# Substitutions in a minibinder against a DinB-like protein

The target is a bacterial DinB-like domain-containing protein.

Target sequence: MSEPWLTPDGARGAEARRADLLKGLQQVQHWIEEALHQLPDEAALWWEPAPGVPSIGARVQHILGASRRLAAYALDPAPDPEALAAEARTDWTPRGDSREQLLDALRRQFAALAERIEALSDAELDAVRPVGRRRLPVRRATILHHLIEHAAHHSGQLILLVRLYARR

Starting binder sequence: DDDDDVDKEFKKAFKELLGVDVDDGDLSNASSLLSSLPSSVSSDFRQQFPLILEIMVSPDTSKPMKKLKKQVLEIVKEFAQQ

The predicted pose of the binder on its target:
Amino acid sequence: MSEPWLTPDGARGAEARRADLLKGLQQVQHWIEEALHQLPDEAALWWEPAPGVPSIGARVQHILGASRRLAAYALDPAPDPEALAAEARTDWTPRGDSREQLLDALRRQFAALAERIEALSDAELDAVRPVGRRRLPVRRATILHHLIEHAAHHSGQLILLVRLYARR
Amino acid sequence: DDDDDVDKEFKKAFKELLGVDVDDGDLSNASSLLSSLPSSVSSDFRQQFPLILEIMVSPDTSKPMKKLKKQVLEIVKEFAQQ
Repeated sequence: MSEPWLTPDGARGAEARRADLLKGLQQVQHWIEEALHQLPDEAALWWEPAPGVPSIGARVQHILGASRRLAAYALDPAPDPEALAAEARTDWTPRGDSREQLLDALRRQFAALAERIEALSDAELDAVRPVGRRRLPVRRATILHHLIEHAAHHSGQLILLVRLYARR
Repeated sequence: DDDDDVDKEFKKAFKELLGVDVDDGDLSNASSLLSSLPSSVSSDFRQQFPLILEIMVSPDTSKPMKKLKKQVLEIVKEFAQQ
């Protein structure tokens, strides 16, 4: 299957802004799915190569948790920074989900996020949102770009860990 | 010591990828190093580089970390030979 960024679309103007966000989301989802599909077994998913080096599974948990919290900052009416910070502290505790459970969670979460992005107007994309306990002013579009950027960063970590597991 | 050898081999392989010498100060600035990678470096390496660097500069001296650094070094050497 071709990479998402290579698939044609006819989006122009305001549609292009949302289309670019949607393509970015599709692209990072593609990288995460490719990494998970390359694992030979469930042990690979939760393998920790050394102390302090989180497993592929823990990193997927973090991608999902951080993406959900960034989506809350971008899109929810009244995100609660203290509650979101408390949730963030649990990202890295391995929960032991199966590969299929993580894939299903990724697909559902990103599909729901894509629907919310697709519904945004230009004015909503330009709206400034308070982020974090400090309530830093950030445009909604920028938070969504960072969500994609953050997931892409961690997807590279998954790819390396797949290679390291093969060489263990 | 095996750790000193791995650090030397990493700097050598990294020099082959970049064409320039790097010192320990350079290795501690991942953001700067990532932005300074030449365009000839594969997108595959760029994508993996931040974790590669994080592992290679780790102060952890445990046996599992030493083994991991050697495995990562082998991956870096393969990229340097492409």

All structures and binding effects here are computed rather than measured, and they may be mistaken.

1. What does Gln71→Trp do in helix 5 of the binder, where the glutamine only grazes the target's Leu164, Arg167 and Arg168? The variant ranks far worse than the starting design, which remains the incumbent. No reliable bound arrangement is predicted, so the tryptophan's contacts are unknown. Its large, rigid indole ring may need more room than this spot offers.

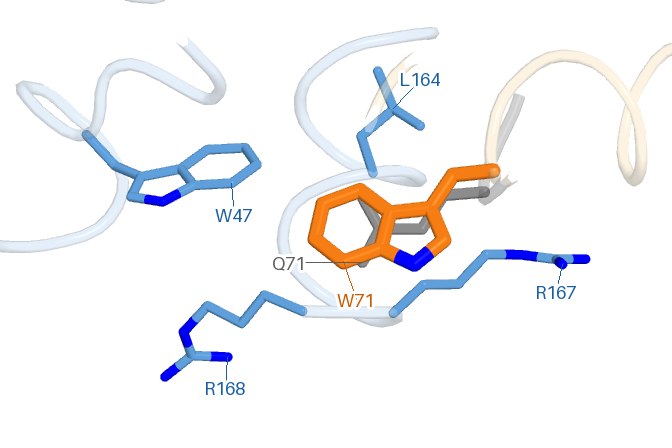
Gln71→Trp near target Trp47, Leu164, Arg167 and Arg168, with the old side chain in gray, the new one in orange and target residues in blue. These views use one predicted model apiece and draw its polar contacts as dashes; the text counts only contacts that most of the models share.

2. Binder Phe79, further along helix 5, makes only light contact with target Arg163; how does Phe79→Val fare? It is computed to be unfavorable, and phenylalanine stays. Valine has no lasting contact with the target. Binder Ile75 now meets Arg163 but leaves target Leu160, binder Asp44 loses its salt bridge to Arg163, and binder Leu51 parts from target Arg59. These scattered changes suggest that the aromatic ring helps position its neighbors.

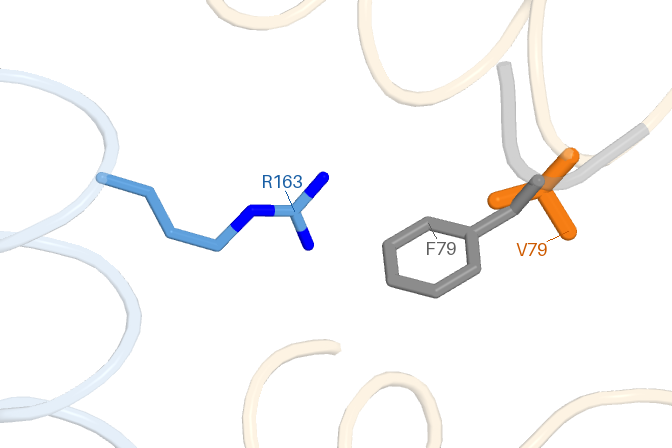
Phe79→Val, shown with target Arg163.

3. What follows from Leu51→Ile/Leu68→Tyr? In binder helix 4, Leu51 rests against the target's Arg59, Gln157, Leu160 and Leu161, while Leu68 in helix 5 touches target Pro49 and Leu164. The pair is predicted to be strongly deleterious and is dropped. No dependable complex emerges. Isoleucine branches closer to the backbone and tyrosine adds a bulky ring, so either could spoil a close fit, but this variant cannot separate them.

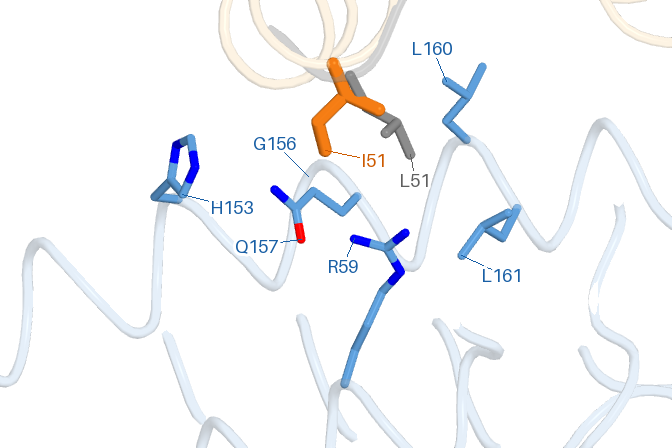
Leu51→Ile, with the variant laid onto the earlier design's pose, among target Arg59, His153, Gly156, Gln157, Leu160 and Leu161.

4. How does Gln47→Met compare, given that this helix 4 glutamine just brushes the target's Trp31, Ser155, Gly156 and Ile159? The substitution is expected to enhance affinity, and the variant becomes the incumbent. Methionine settles against target Trp31 and Gly156, although binder Leu51 loses touch with target Arg59. A flexible, nonpolar side chain probably suits this patch better than an amide, since it can lie along the tryptophan ring and over the space that glycine leaves open.

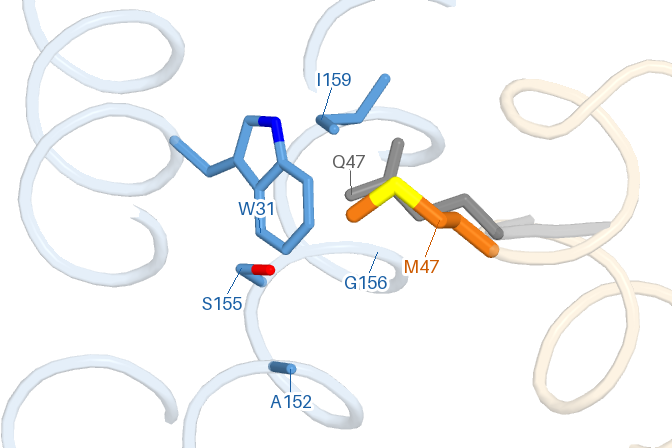
Gln47→Met beside target Trp31, Ala152, Ser155, Gly156 and Ile159.

5. Binder Leu68 lies between Pro49 in a target loop and Leu164 in a target helix; what is the effect of Leu68→Met? This variant ranks far worse than the incumbent, so leucine is retained. Methionine keeps both partners and also reaches target Val53, while binder Ile75 loses target Leu160. The contacts do not readily explain so large a drop. Perhaps leucine's compact, branched shape seats helix 5 better than a longer, more mobile chain.

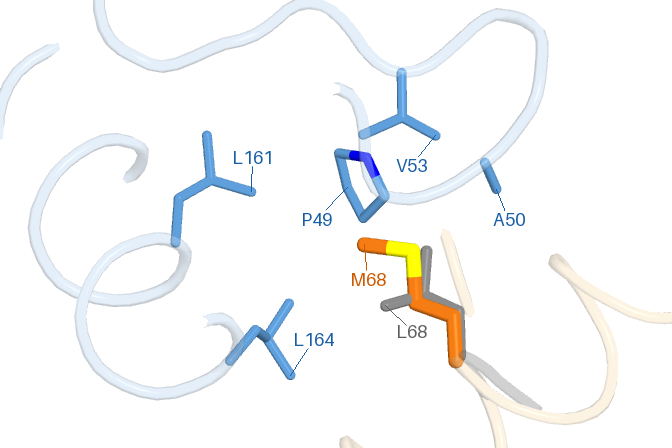
Leu68→Met among target Pro49, Ala50, Val53, Leu161 and Leu164.

6. What happens with Gln48→Tyr/Pro50→Val in helix 4? Binder Gln48 lies against target Ile159 and Leu160 and hydrogen-bonds to Arg163, and binder Pro50 touches target His153. The combination is computed to be highly unfavorable and is not kept. Both new residues preserve those contacts, with tyrosine also leaning on Arg163. However, that arginine's salt bridge switches from binder Asp44 to Glu78, and binder Ile52 loses target Leu160. The ring may displace the arginine, or removing proline may alter the backbone; neither substitution can be singled out.

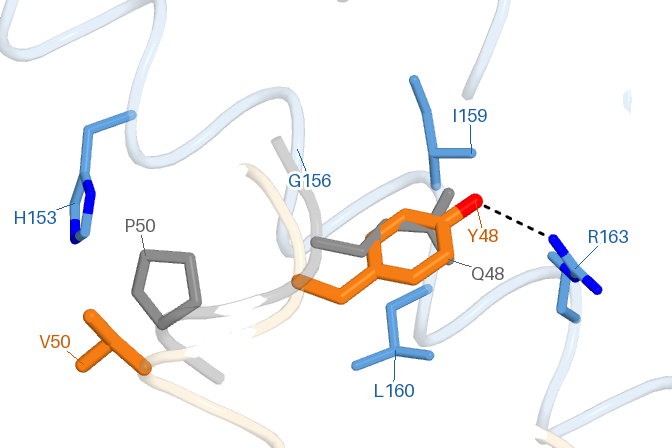
Gln48→Tyr/Pro50→Val near target His153, Gly156, Ile159, Leu160 and Arg163.

7. In binder helix 5, Pro64 sits against Ala50 and Pro51 of a target loop; how does Pro64→Phe rank? Far worse, leaving the incumbent unchanged. The prediction finds no convincing placement for the binder. Proline offers a small nonpolar surface and a constrained backbone, and phenylalanine plausibly gives up that constraint while crowding the loop.

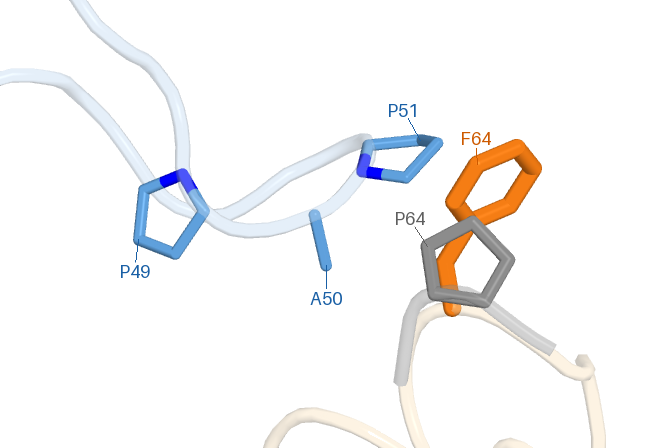
Pro64→Phe next to target Pro49, Ala50 and Pro51.

8. What comes of Gln48→Trp/Ile75→Tyr? Binder Gln48 contacts the target's Ile159, Leu160 and Arg163, and binder Ile75 contacts its Leu160, Leu164 and Arg167. Together the substitutions are expected to reduce affinity sharply, and both are discarded. The complex cannot be modelled with confidence. Large rings facing the same target helix could hold the binder away from it, though the share due to each is unknown.

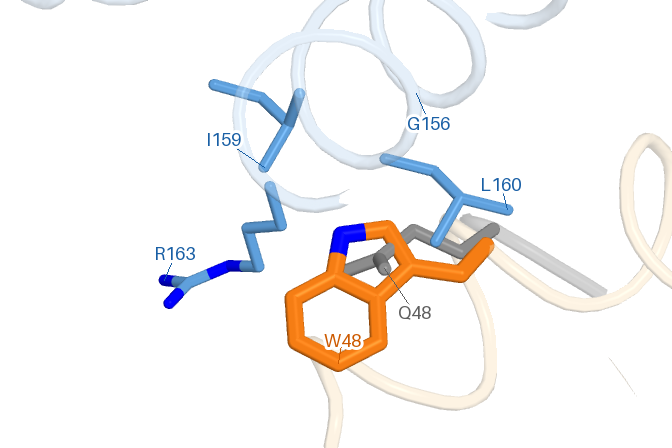
Gln48→Trp with target Gly156, Ile159, Leu160 and Arg163.

9. Binder Asp44 in helix 4 forms a salt bridge with target Arg163, and binder Leu68 touches target Pro49 and Leu164; what does Asp44→Ser/Leu68→His do? It is predicted to be severely deleterious, and the incumbent stands. No trustworthy binding mode is found. Serine removes the charge that pairs with the arginine, and histidine brings a polar ring into nonpolar surroundings. Either or both could be responsible.

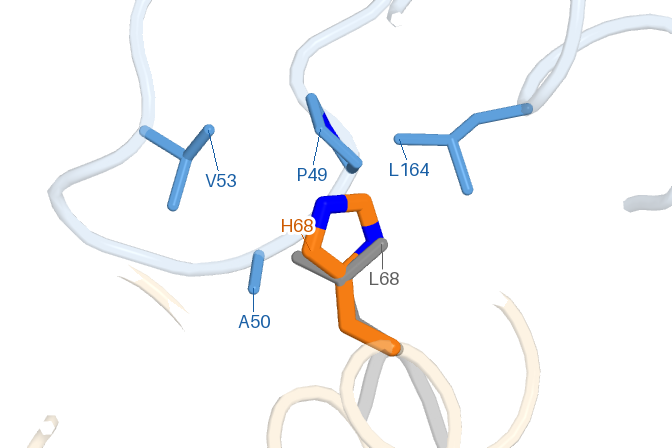
Leu68→His, with the variant laid onto the earlier design's pose, near target Pro49, Ala50, Val53 and Leu164.

10. What is the result of Phe14→Leu in binder helix 1, where the phenylalanine has no persistent contact with the target? The variant ranks better and takes over as incumbent, carrying Met47 with it. Leucine makes no persistent target contact either, and a hydrogen bond from binder Gln71 to the backbone of target Arg167 disappears. The interface contacts do not account for the gain, which may come from packing within the binder.

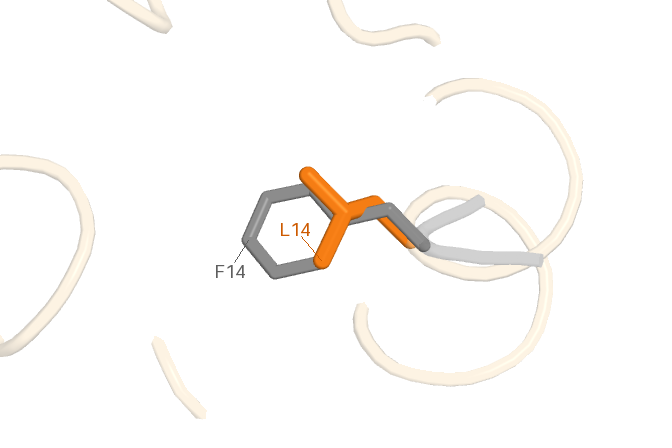
Phe14→Leu, with no target residue close enough to be drawn.

11. How does Asp44→Glu affect the design, given the salt bridge from binder Asp44 to target Arg163? The substitution is predicted to be neutral, and the incumbent keeps aspartate. Glutamate forms the same bridge, while binder Gln48 stops leaning on the arginine. Both the acid and its partner can adjust their reach, which may be why an extra methylene is tolerated.

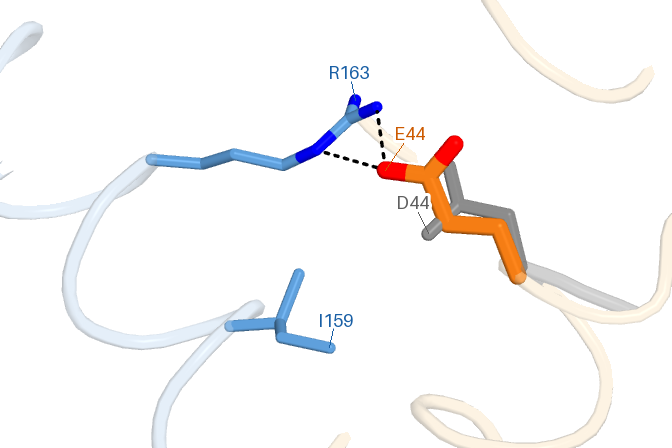
Asp44→Glu beside target Ile159 and Arg163.

12. Binder Glu78 in helix 5 makes a salt bridge with target Arg167; what does Glu78→Lys bring? A large reduction in affinity is expected, so glutamate remains. Lysine places a positive charge close to the positive arginine, and binder Pro50 loses contact with target His153. Turning an attraction into a repulsion is the most likely cause.

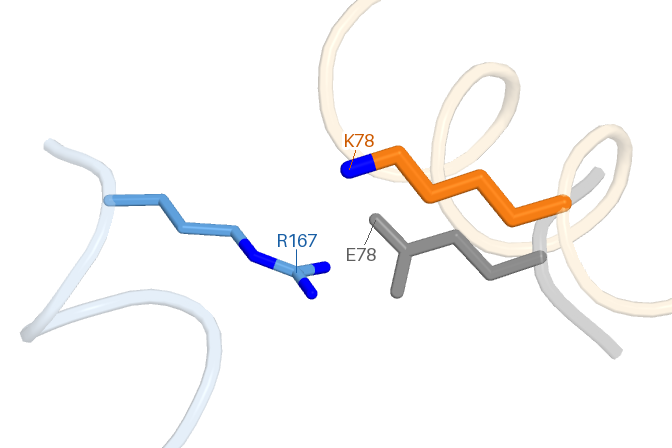
Glu78→Lys facing target Arg167.

13. How does Gln71→Leu/Ile75→Val fare in helix 5? Binder Gln71 skims the target's Leu164, Arg167 and Arg168, while binder Ile75 now rests on Leu164 and Arg167. The pair is computed to be favorable, and this variant becomes the incumbent. Leucine lies against target Arg167 and Arg168, valine meets Arg163 and Arg167, and binder Leu68 loses target Leu164. Arginine has a nonpolar stem beneath its charged tip, which moderate aliphatic side chains may cover without the bulk of the tryptophan tried at 71. Neither substitution was tested alone, so the credit belongs to the pair.

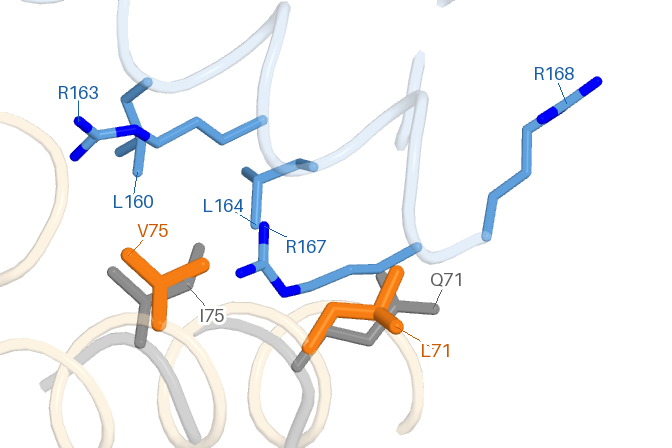
Gln71→Leu/Ile75→Val among target Leu160, Arg163, Leu164, Arg167 and Arg168.

14. What does Pro50→Phe do, where the binder's proline touches target His153? It ranks worse than the incumbent, and proline is kept. Phenylalanine still meets His153 and binder Leu51 gains contact with target Leu161, but binder Gln48 loses its hydrogen bond to target Arg163. Proline may shape this stretch of helix 4 so that its neighbors line up with the target, which would also fit the earlier variant containing Val50.

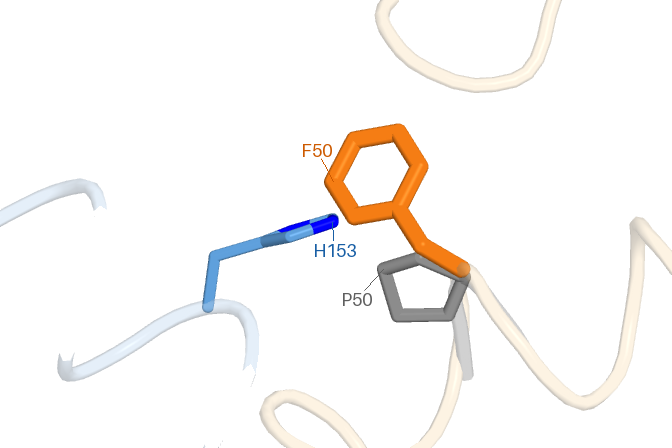
Pro50→Phe against target His153.

15. Lys70 in binder helix 5 has no regular partner on the target; what is the effect of Lys70→Arg? The variant ranks about the same, and lysine stays in the incumbent. Arginine finds no regular partner either. Exchanging one long, positive side chain for another away from the contact surface probably changes little that the target encounters.

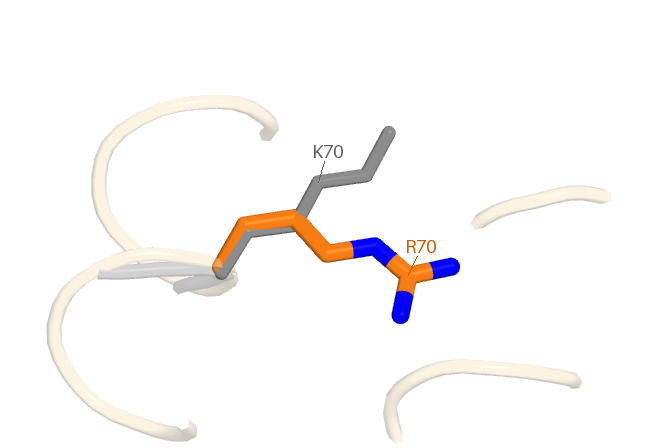
Lys70→Arg, with no target residue near enough to be shown.

16. What follows from Met47→Lys/Leu53→Phe in helix 4? Binder Met47 lies against target Trp31 and Gly156, whereas binder Leu53 has no sustained target contact. The pair is predicted to be deleterious and is set aside. Lysine keeps Trp31 but loses Gly156, and phenylalanine also stays off the target. A charged tip may suit this patch less well than methionine does, although the new ring could instead disturb the binder's own packing.

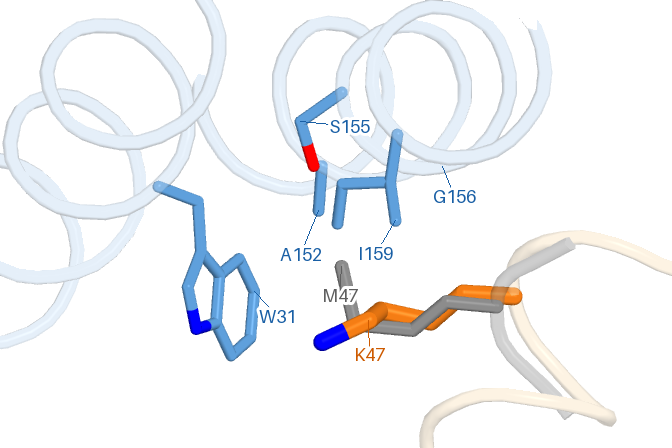
Met47→Lys near target Trp31, Ala152, Ser155, Gly156 and Ile159.

17. Binder Leu68 now touches the target's Pro49 and Val53; how does Leu68→Tyr perform by itself? It is computed to be strongly unfavorable, and the incumbent holds. No credible bound structure is obtained. Tyrosine alone could therefore account for the result in variant 3, leaving the effect of Ile51 unresolved. Since methionine and the histidine-containing variant also ranked far worse, this site seems to need leucine's shape as well as its nonpolar character.

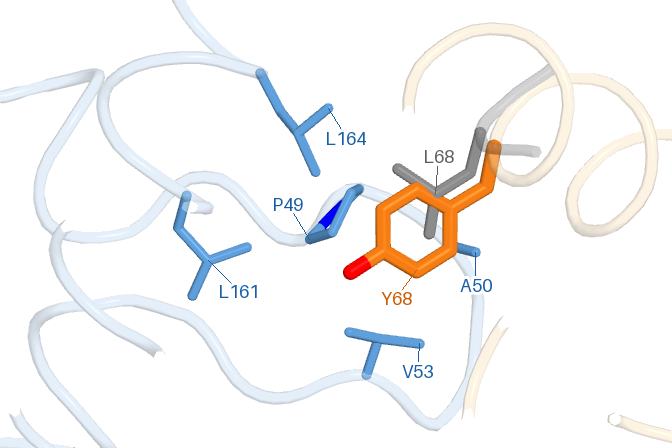
Leu68→Tyr among target Pro49, Ala50, Val53, Leu161 and Leu164.

The best design overall is variant 13, which carries Phe14→Leu/Gln47→Met/Gln71→Leu/Ile75→Val. It ranks far better than the starting design, and its interface is predicted with confidence.

Final binder sequence: DDDDDVDKEFKKALKELLGVDVDDGDLSNASSLLSSLPSSVSSDFRMQFPLILEIMVSPDTSKPMKKLKKLVLEVVKEFAQQ

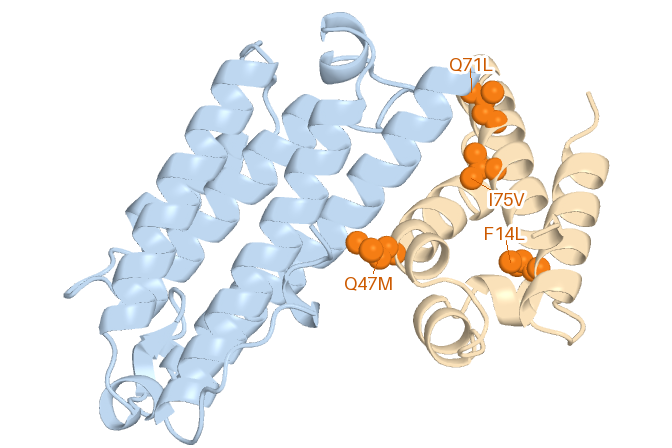
The whole final complex, with the target in pale blue, the binder in pale orange and the side chains that differ from the start as orange spheres.

The predictions favor a binder whose helices 4 and 5 lay closely fitting, mostly nonpolar side chains along the target helix running through His153 to Arg167. On helix 4, they favor methionine at 47 against target Trp31 and Gly156, and proline at 50 against His153. Binder Leu51 and Ile52 cover target Leu160, and binder Gln48 lies on target Ile159 and Leu160 while hydrogen-bonding to Arg163. On helix 5, Pro64, Met65 and Leu68 meet the target loop from Pro49 to Val53, and Val72 covers target Leu164. Binder Leu71 and Val75, favored as a pair, join Phe79 in lying against the target's Arg163, Arg167 and Arg168. Acidic side chains complete the interface: aspartate or glutamate at 44 for target Arg163, and glutamate at 78 for Arg167. Away from the target, leucine is preferred to phenylalanine at binder position 14.

The predictions argue against large aromatic side chains at binder positions 50, 64, 68 and 71, and probably at 48 and 75, where they were tried only in combinations. They also disfavor replacing Leu68 even with methionine, shrinking Phe79 to valine, and placing a positive charge at 78 opposite target Arg167.